# Fitting a helical minibinder to a bacterial zinc-binding protein

The most distinctive residue of this site is a tyrosine, which sits on a helix among an arginine and several acidic side chains. The target is a bacterial zinc-binding protein, and the binder is a 63-residue minibinder that meets it with its second and third helices.

Target sequence: MTAAKRVVIVPCSGIGKTYGSVSREAAYDVTGDLRPDTTQLVPLSLLVLGDEPARAAIAGSQAITIDGCKLACATKMVKESGGEVARDYAVLDVYRRYKQFKPQGIAELNEGGQQLAQALAQEIAQDVDALTPTRLRAPSPIERGEKAGGQHG

Starting binder sequence: SFYIKELVIKILEKGNNKRIEYLYIDFLYMEYMVNKEGGDEEDRESLKQFEKEFEKKLERLLQ

This is the structural model for those sequences.
Amino acid sequence: MTAAKRVVIVPCSGIGKTYGSVSREAAYDVTGDLRPDTTQLVPLSLLVLGDEPARAAIAGSQAITIDGCKLACATKMVKESGGEVARDYAVLDVYRRYKQFKPQGIAELNEGGQQLAQALAQEIAQDVDALTPTRLRAPSPIERGEKAGGQHG
Amino acid sequence: SFYIKELVIKILEKGNNKRIEYLYIDFLYMEYMVNKEGGDEEDRESLKQFEKEFEKKLERLLQ
């Protein structure tokens, strides 16, 4: 059966920046908790290093990028890797929408940073739903009565 | 550096932890970028603070 195409979430890997940490935590939340079956995470660092599985996951895929700085490195790398950027986020712009959640910390976010990442993750989850229509998948007859048809048979 | 690697290995031996795997990959990338691109003083300070916070996070997870 055709599996649903996963949306690729690409967070910024910014060095020592709180906004980079917000982007990573939001991506973890989406891919690990909110939409684990319809998303996958591709670390920006692997794309920069030319990791072949990471490039293959991006090529021909729809991606949502989260950039922690104005350089938009995640957005640029997805485009250079043959992916389509369906939505791009800048954490600064997200913070402007949720100013009550002031982020602090680098590897470990404070409560404000955690709340900001959660708010961003919810927005991304809605984008994922729009990009991956929730067509009801009925259990296929194949899952119930699989025949030993083999590849060529 | 070695200490963080040992803590990560201990955590992953207890079970899958994708969050820690991805964070460790980003940590190694940060070390590489700061060392190779000749990061300024702010970048080196940020890496040191990241390392301290990451160590504390890993130690807490192993309690």

Nothing here is measured: every structure is a model, and every statement about binding is a prediction drawn from the modelled interface. Each variant makes one mutation in the running best, initially the starting design, and is compared with it.

## The face of helix 2

Y22Q replaces the binder's Tyr22, which rests against the target's Tyr28, Leu41 and Pro43. The variant is predicted to bind more weakly and is dropped. The model cannot place it on the target reliably, so there are no new contacts to read. Probably a flexible, polar glutamine is a poor substitute for a ring on this largely nonpolar patch.

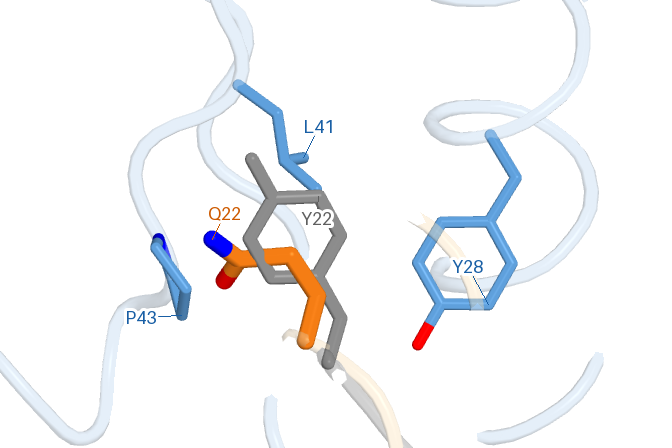
Y22Q near the target's Tyr28, Leu41 and Pro43, with the old side chain in gray, the new one in orange and target residues in blue. In every panel, a dashed line is a polar contact in that particular model; the text counts only contacts that most of the models share.

D26E lengthens the binder's Asp26, which hydrogen-bonds to the target's Ser13 and Ser45 and forms a salt bridge with its Arg24. Predicted binding is about the same, so Asp26 stays. The glutamate keeps the serine bonds and reaches the backbone of the target's Leu44, but gives up the salt bridge. The gain and the loss may simply cancel.

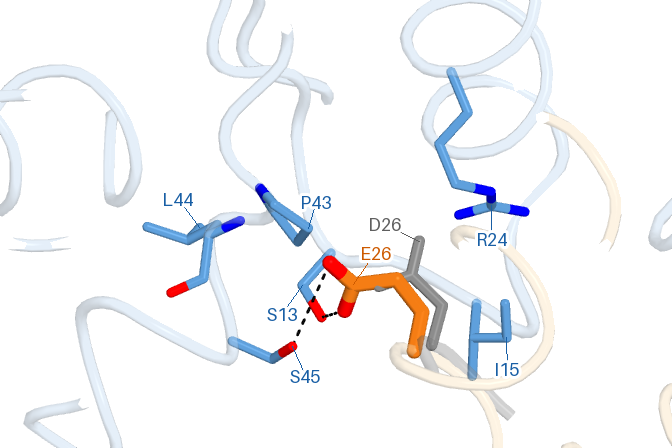
D26E with the target's Ser13, Arg24, Leu44 and Ser45.

M33I changes a binder methionine further along helix 2 that has no lasting contact with the target. The variant comes out level in the prediction and is not kept. Isoleucine finds no partner either, which suggests that this position lies outside the working interface.

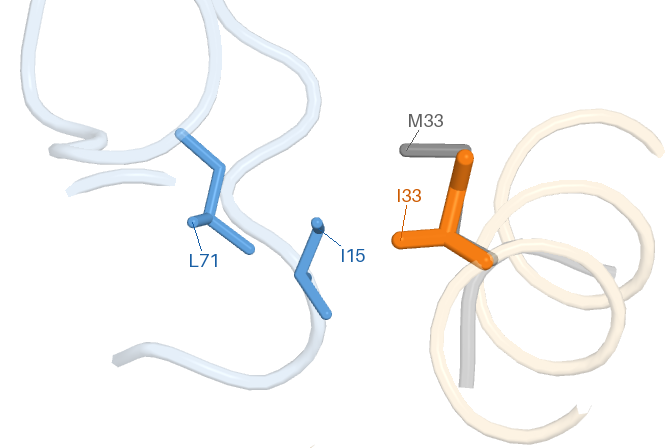
M33I with the target's Ile15 and Leu71.

L23D puts an acid in place of the binder's Leu23, which leans on the target's Arg24. This variant is predicted to bind more tightly and becomes the running best. Asp23 forms a salt bridge with Arg24, and it both touches and hydrogen-bonds to the target's Tyr28. There are costs: it sits near the like charge of the target's Glu25, the binder's Asp26 loses its bond to the target's Ser13, and the binder's Lys57 loses its salt bridge to the target's Glu108. Giving the arginine and tyrosine a polar partner apparently outweighs all that.

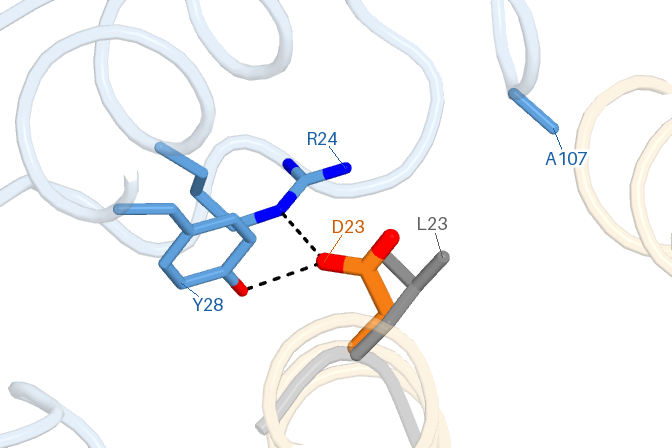
L23D with the target's Arg24 and Tyr28.

R19V removes the binder's Arg19, which lies against the target's Tyr28 and forms salt bridges with its Glu25, Asp29 and Asp33. Predicted binding is far weaker, and the mutation is discarded. No dependable bound arrangement emerges. The likely reason is that a short, neutral valine offers the acidic cluster neither reach nor charge.

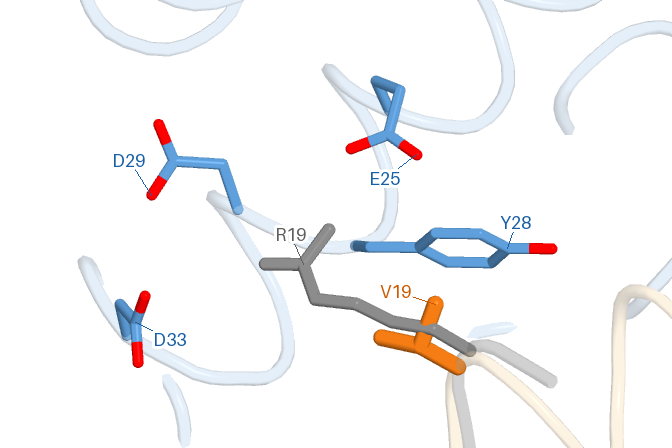
R19V with the target's Glu25, Tyr28, Asp29 and Asp33.

## Around the target's Glu108, Leu46 and Ser45

K57M alters the binder's Lys57 on helix 3, which in the running best touches the target's Glu108 without a salt bridge. The prediction hardly moves, and lysine stays. Methionine touches Glu108 too, so the contact seems not to need a charge. Elsewhere, the binder's Arg19 loses its bridge to the target's Asp33, while the binder's Asp23 is no longer close to the target's Glu25.

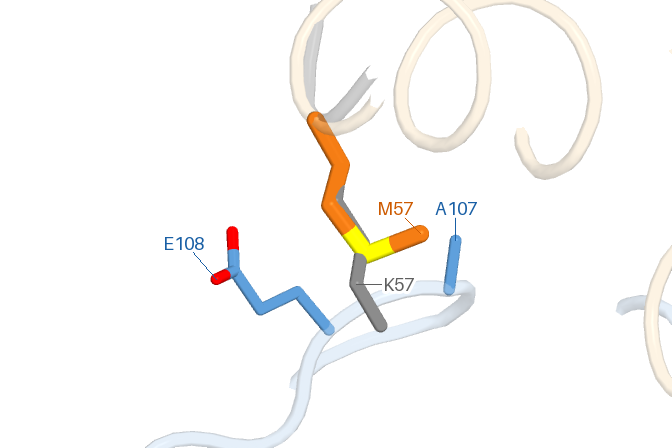
K57M with the target's Ala107 and Glu108.

I25S shrinks the binder's Ile25, a helix 2 residue nestled against the target's Leu46. The variant is predicted to bind far worse and is set aside. Serine only grazes the target's Ser45 and Leu46. The isoleucine probably shields the leucine from water, which a small polar side chain cannot do, so even a modest-looking hydrophobic contact can matter a great deal.

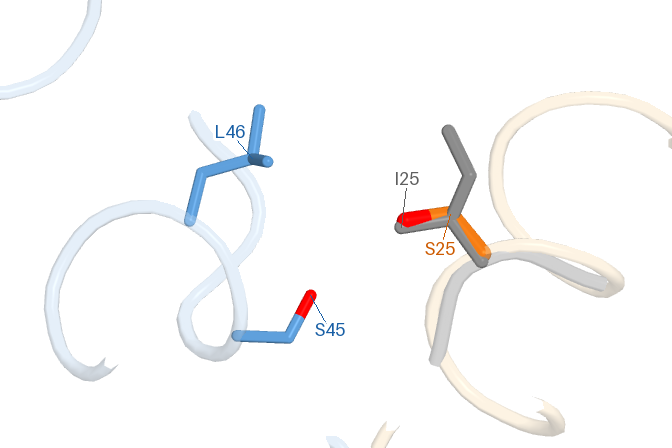
I25S with the target's Ser45 and Leu46.

D26E is now made in a binder carrying Asp23. Here the binder's Asp26 touches the target's Ser13 and Ile15 and hydrogen-bonds to its Ser45, with no salt bridge to its Arg24. The variant comes out ahead in the prediction and becomes the running best. Glu26 regains the bond to Ser13, keeps the one to Ser45, and reaches the target's backbone at Leu44 and Ser45.

The same mutation made no real difference in the starting design, where it cost a salt bridge. With Asp23 now pairing with the arginine, the longer side chain can plausibly collect its hydrogen bonds without paying that price.

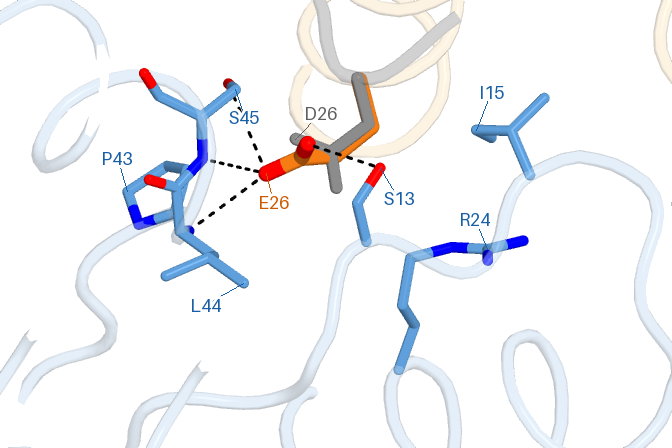
D26E with the target's Ser13, Ile15, Arg24, Leu44 and Ser45.

## The ends of helix 2 and the target's Ser13 and Ile15

M30F puts a ring at the binder's Met30, which lies against the target's Ile15. Predicted binding is essentially unchanged, so methionine remains. Phenylalanine meets the same isoleucine, and its extra bulk appears to find nothing more to cover.

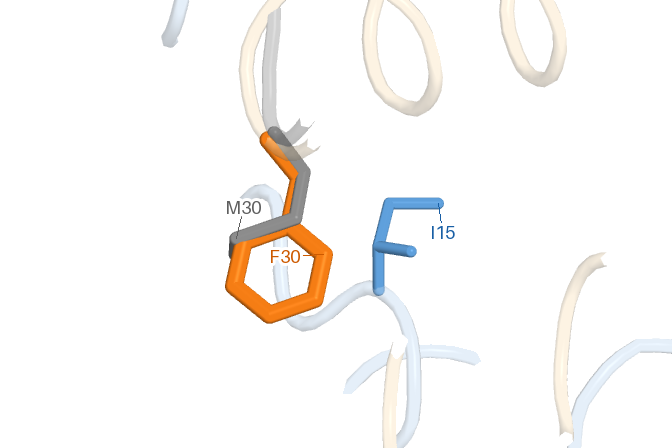
M30F with the target's Ile15.

K18R swaps one positive side chain for another early in helix 2, where the binder's Lys18 has no persistent target contact. The variant is predicted to bind about as well as the running best and is not carried forward. Arg18 does form a hydrogen bond to the target's Thr31, but a bond at the rim may gain little over one to water.

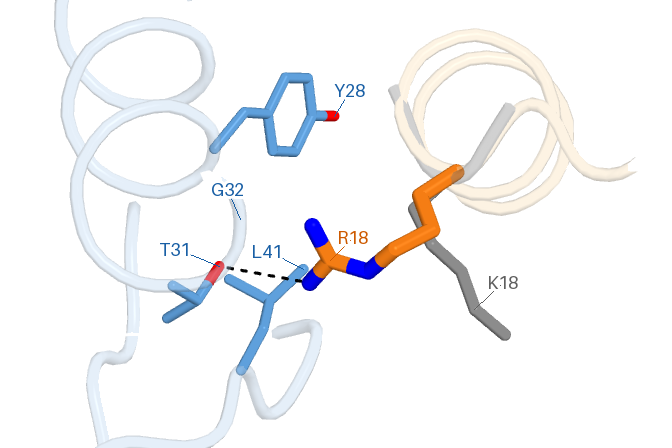
K18R with the target's Tyr28, Thr31, Gly32 and Leu41.

E37L replaces the binder's Glu37, a loop residue that makes no regular contact with the target. The prediction is a tie, and glutamate stays. Leucine also remains clear of the target, so its hydrophobic surface presumably has nothing there to bury against.

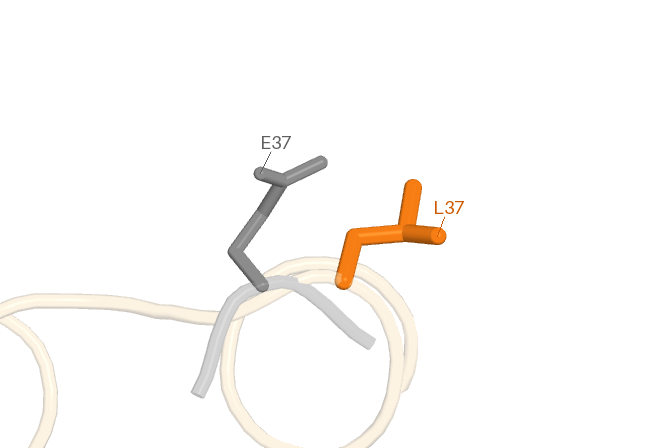
E37L, with no target residue near enough to be drawn.

M30I puts a branched side chain in place of the binder's Met30, the neighbor of the target's Ile15. Predicted binding holds steady, and the running best is unchanged. Ile30 touches the target's Ser13 as well as Ile15, and the binder's Phe27 also settles against Ile15. Since methionine, phenylalanine and isoleucine fare alike, this spot seems indifferent to the shape of its hydrophobic residue.

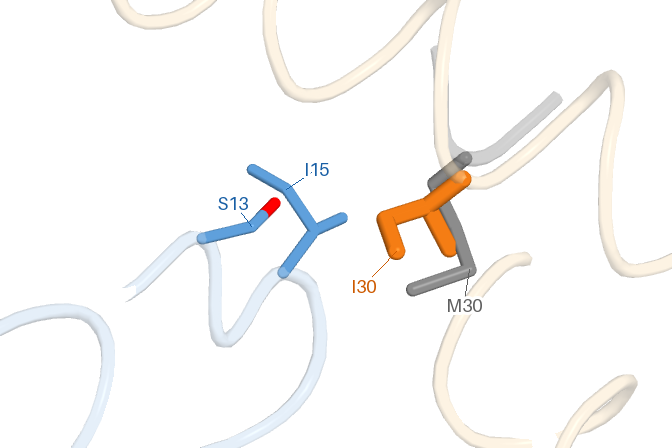
M30I with the target's Ser13 and Ile15.

E26S shortens the binder's Glu26, which hydrogen-bonds to the target's Ser13 and Ser45 and to its backbone at Leu44 and Ser45. The variant falls far behind in the prediction, so Glu26 is retained. Ser26 merely touches the target's Ile15, and the hydrogen bonds are gone. The pocket appears to want a carboxylate with enough reach: aspartate makes part of the network, glutamate more, and serine none.

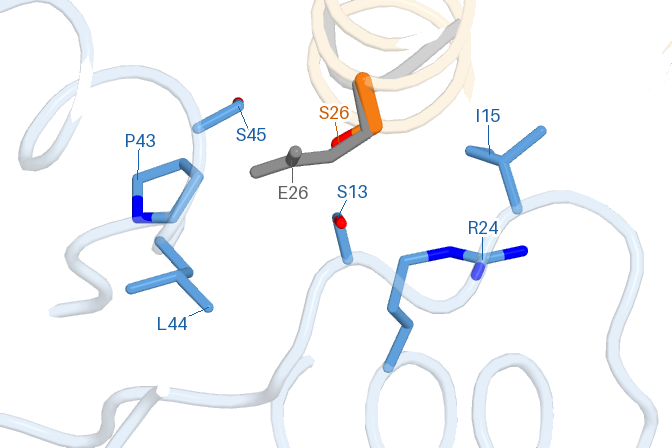
E26S with the target's Ser13, Ile15, Leu44 and Ser45.

## Helix 3 and the target's loops

S46M enlarges the binder's Ser46, which sits against the target's Gly16. Predicted binding is neither stronger nor weaker, and serine stays. Methionine keeps that contact and extends to the target's Lys17. The added surface may be too little to repay the cost of ordering a flexible side chain.

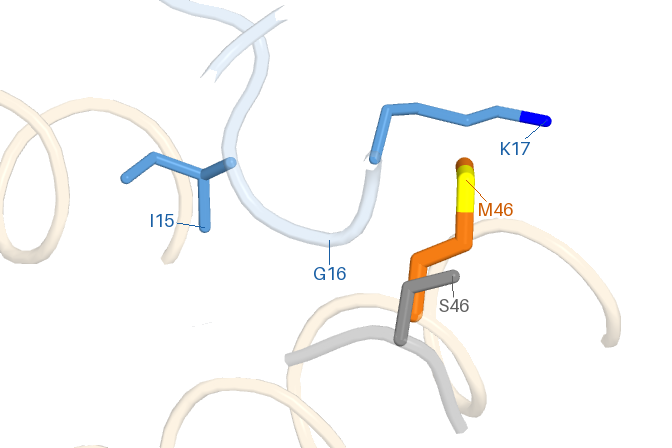
S46M with the target's Ile15, Gly16 and Lys17.

R60E reverses the charge of the binder's Arg60, the salt-bridge partner of the target's Glu108. This variant is predicted to bind worse and is dropped. Glu60 has no stable contact with the target, although the binder's Lys57 picks up a hydrogen bond to the backbone of the target's Ala107. That bond apparently cannot make up for the lost bridge, and repulsion between the acids may contribute.

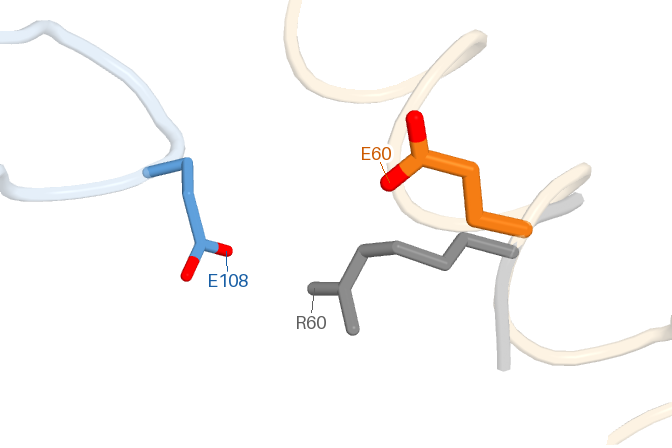
R60E with the target's Glu108.

## Helix 2 beside the target's Ile15 and Tyr28

F27Y adds a hydroxyl to the binder's Phe27, which only brushes the target's Ile15. Predicted binding is stronger, and Tyr27 joins Asp23 and Glu26 in the running best. The tyrosine's contact with Ile15 is just as faint, so its own contacts do not explain the gain. The binder's Glu26 now rests against the target's Arg24, which may point to an indirect adjustment of the fit.

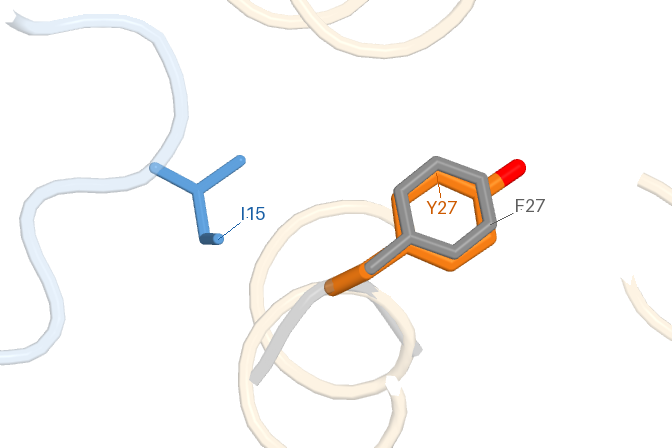
F27Y with the target's Ile15.

R19L substitutes leucine for the binder's Arg19, which still pairs with the target's Glu25, Asp29 and Asp33 and lies along its Tyr28. The variant is predicted to bind far more weakly, and arginine stays. Leu19 keeps contact with Tyr28, but the salt bridges vanish, as does a backbone hydrogen bond between the binder's Asp23 and that tyrosine. Together with the valine result, this suggests that nonpolar contact cannot replace a long, positively charged side chain here.

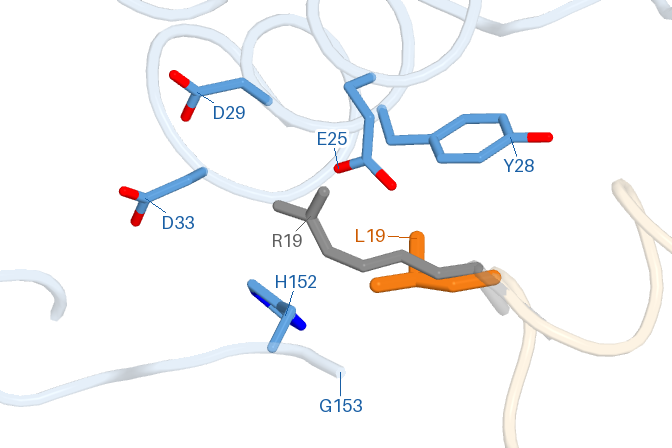
R19L with the target's Glu25, Tyr28, Asp29 and Asp33.

## The whole interface

The best design overall carries L23D, D26E and F27Y. It is predicted to bind far better than the starting design, and its interface is modelled with confidence.

Final binder sequence: SFYIKELVIKILEKGNNKRIEYDYIEYLYMEYMVNKEGGDEEDRESLKQFEKEFEKKLERLLQ

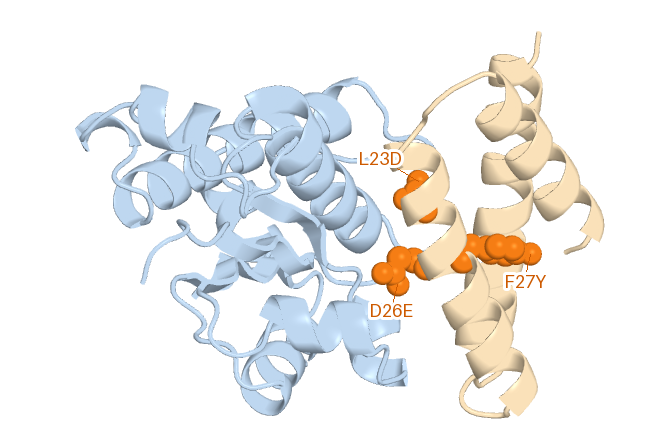
The final complex, with the target in pale blue, the binder in pale orange and the side chains that differ from the start as orange spheres.

The predictions favor a binder with a row of well-matched charges along helix 2. They want arginine at position 19 for the target's Glu25, Asp29 and Asp33, and aspartate at 23 for its Arg24 and Tyr28. With that aspartate present, they prefer glutamate at 26, long enough to reach the target's Ser13, Ser45 and nearby backbone.

Beside those charges, they favor an aromatic ring at binder position 22 over the target's Tyr28, Leu41 and Pro43, and a hydrophobic side chain at 25 against its Leu46. Tyrosine is preferred to phenylalanine at 27, for unclear reasons. On helix 3, arginine at 60 suits the target's Glu108. The binder's Phe50, Glu53 and Phe54 meet the same target loop, and its Tyr29 covers the target's Val48 and Leu49, but none was mutated, so their importance is untested.

The mutations tried at binder positions 18, 30, 33, 37, 46 and 57 make little predicted difference, even where they add contacts. The changes to avoid, by these predictions, are a nonpolar residue at 19, glutamine in place of the ring at 22, a small polar residue at 25 or 26, and an acid at 60.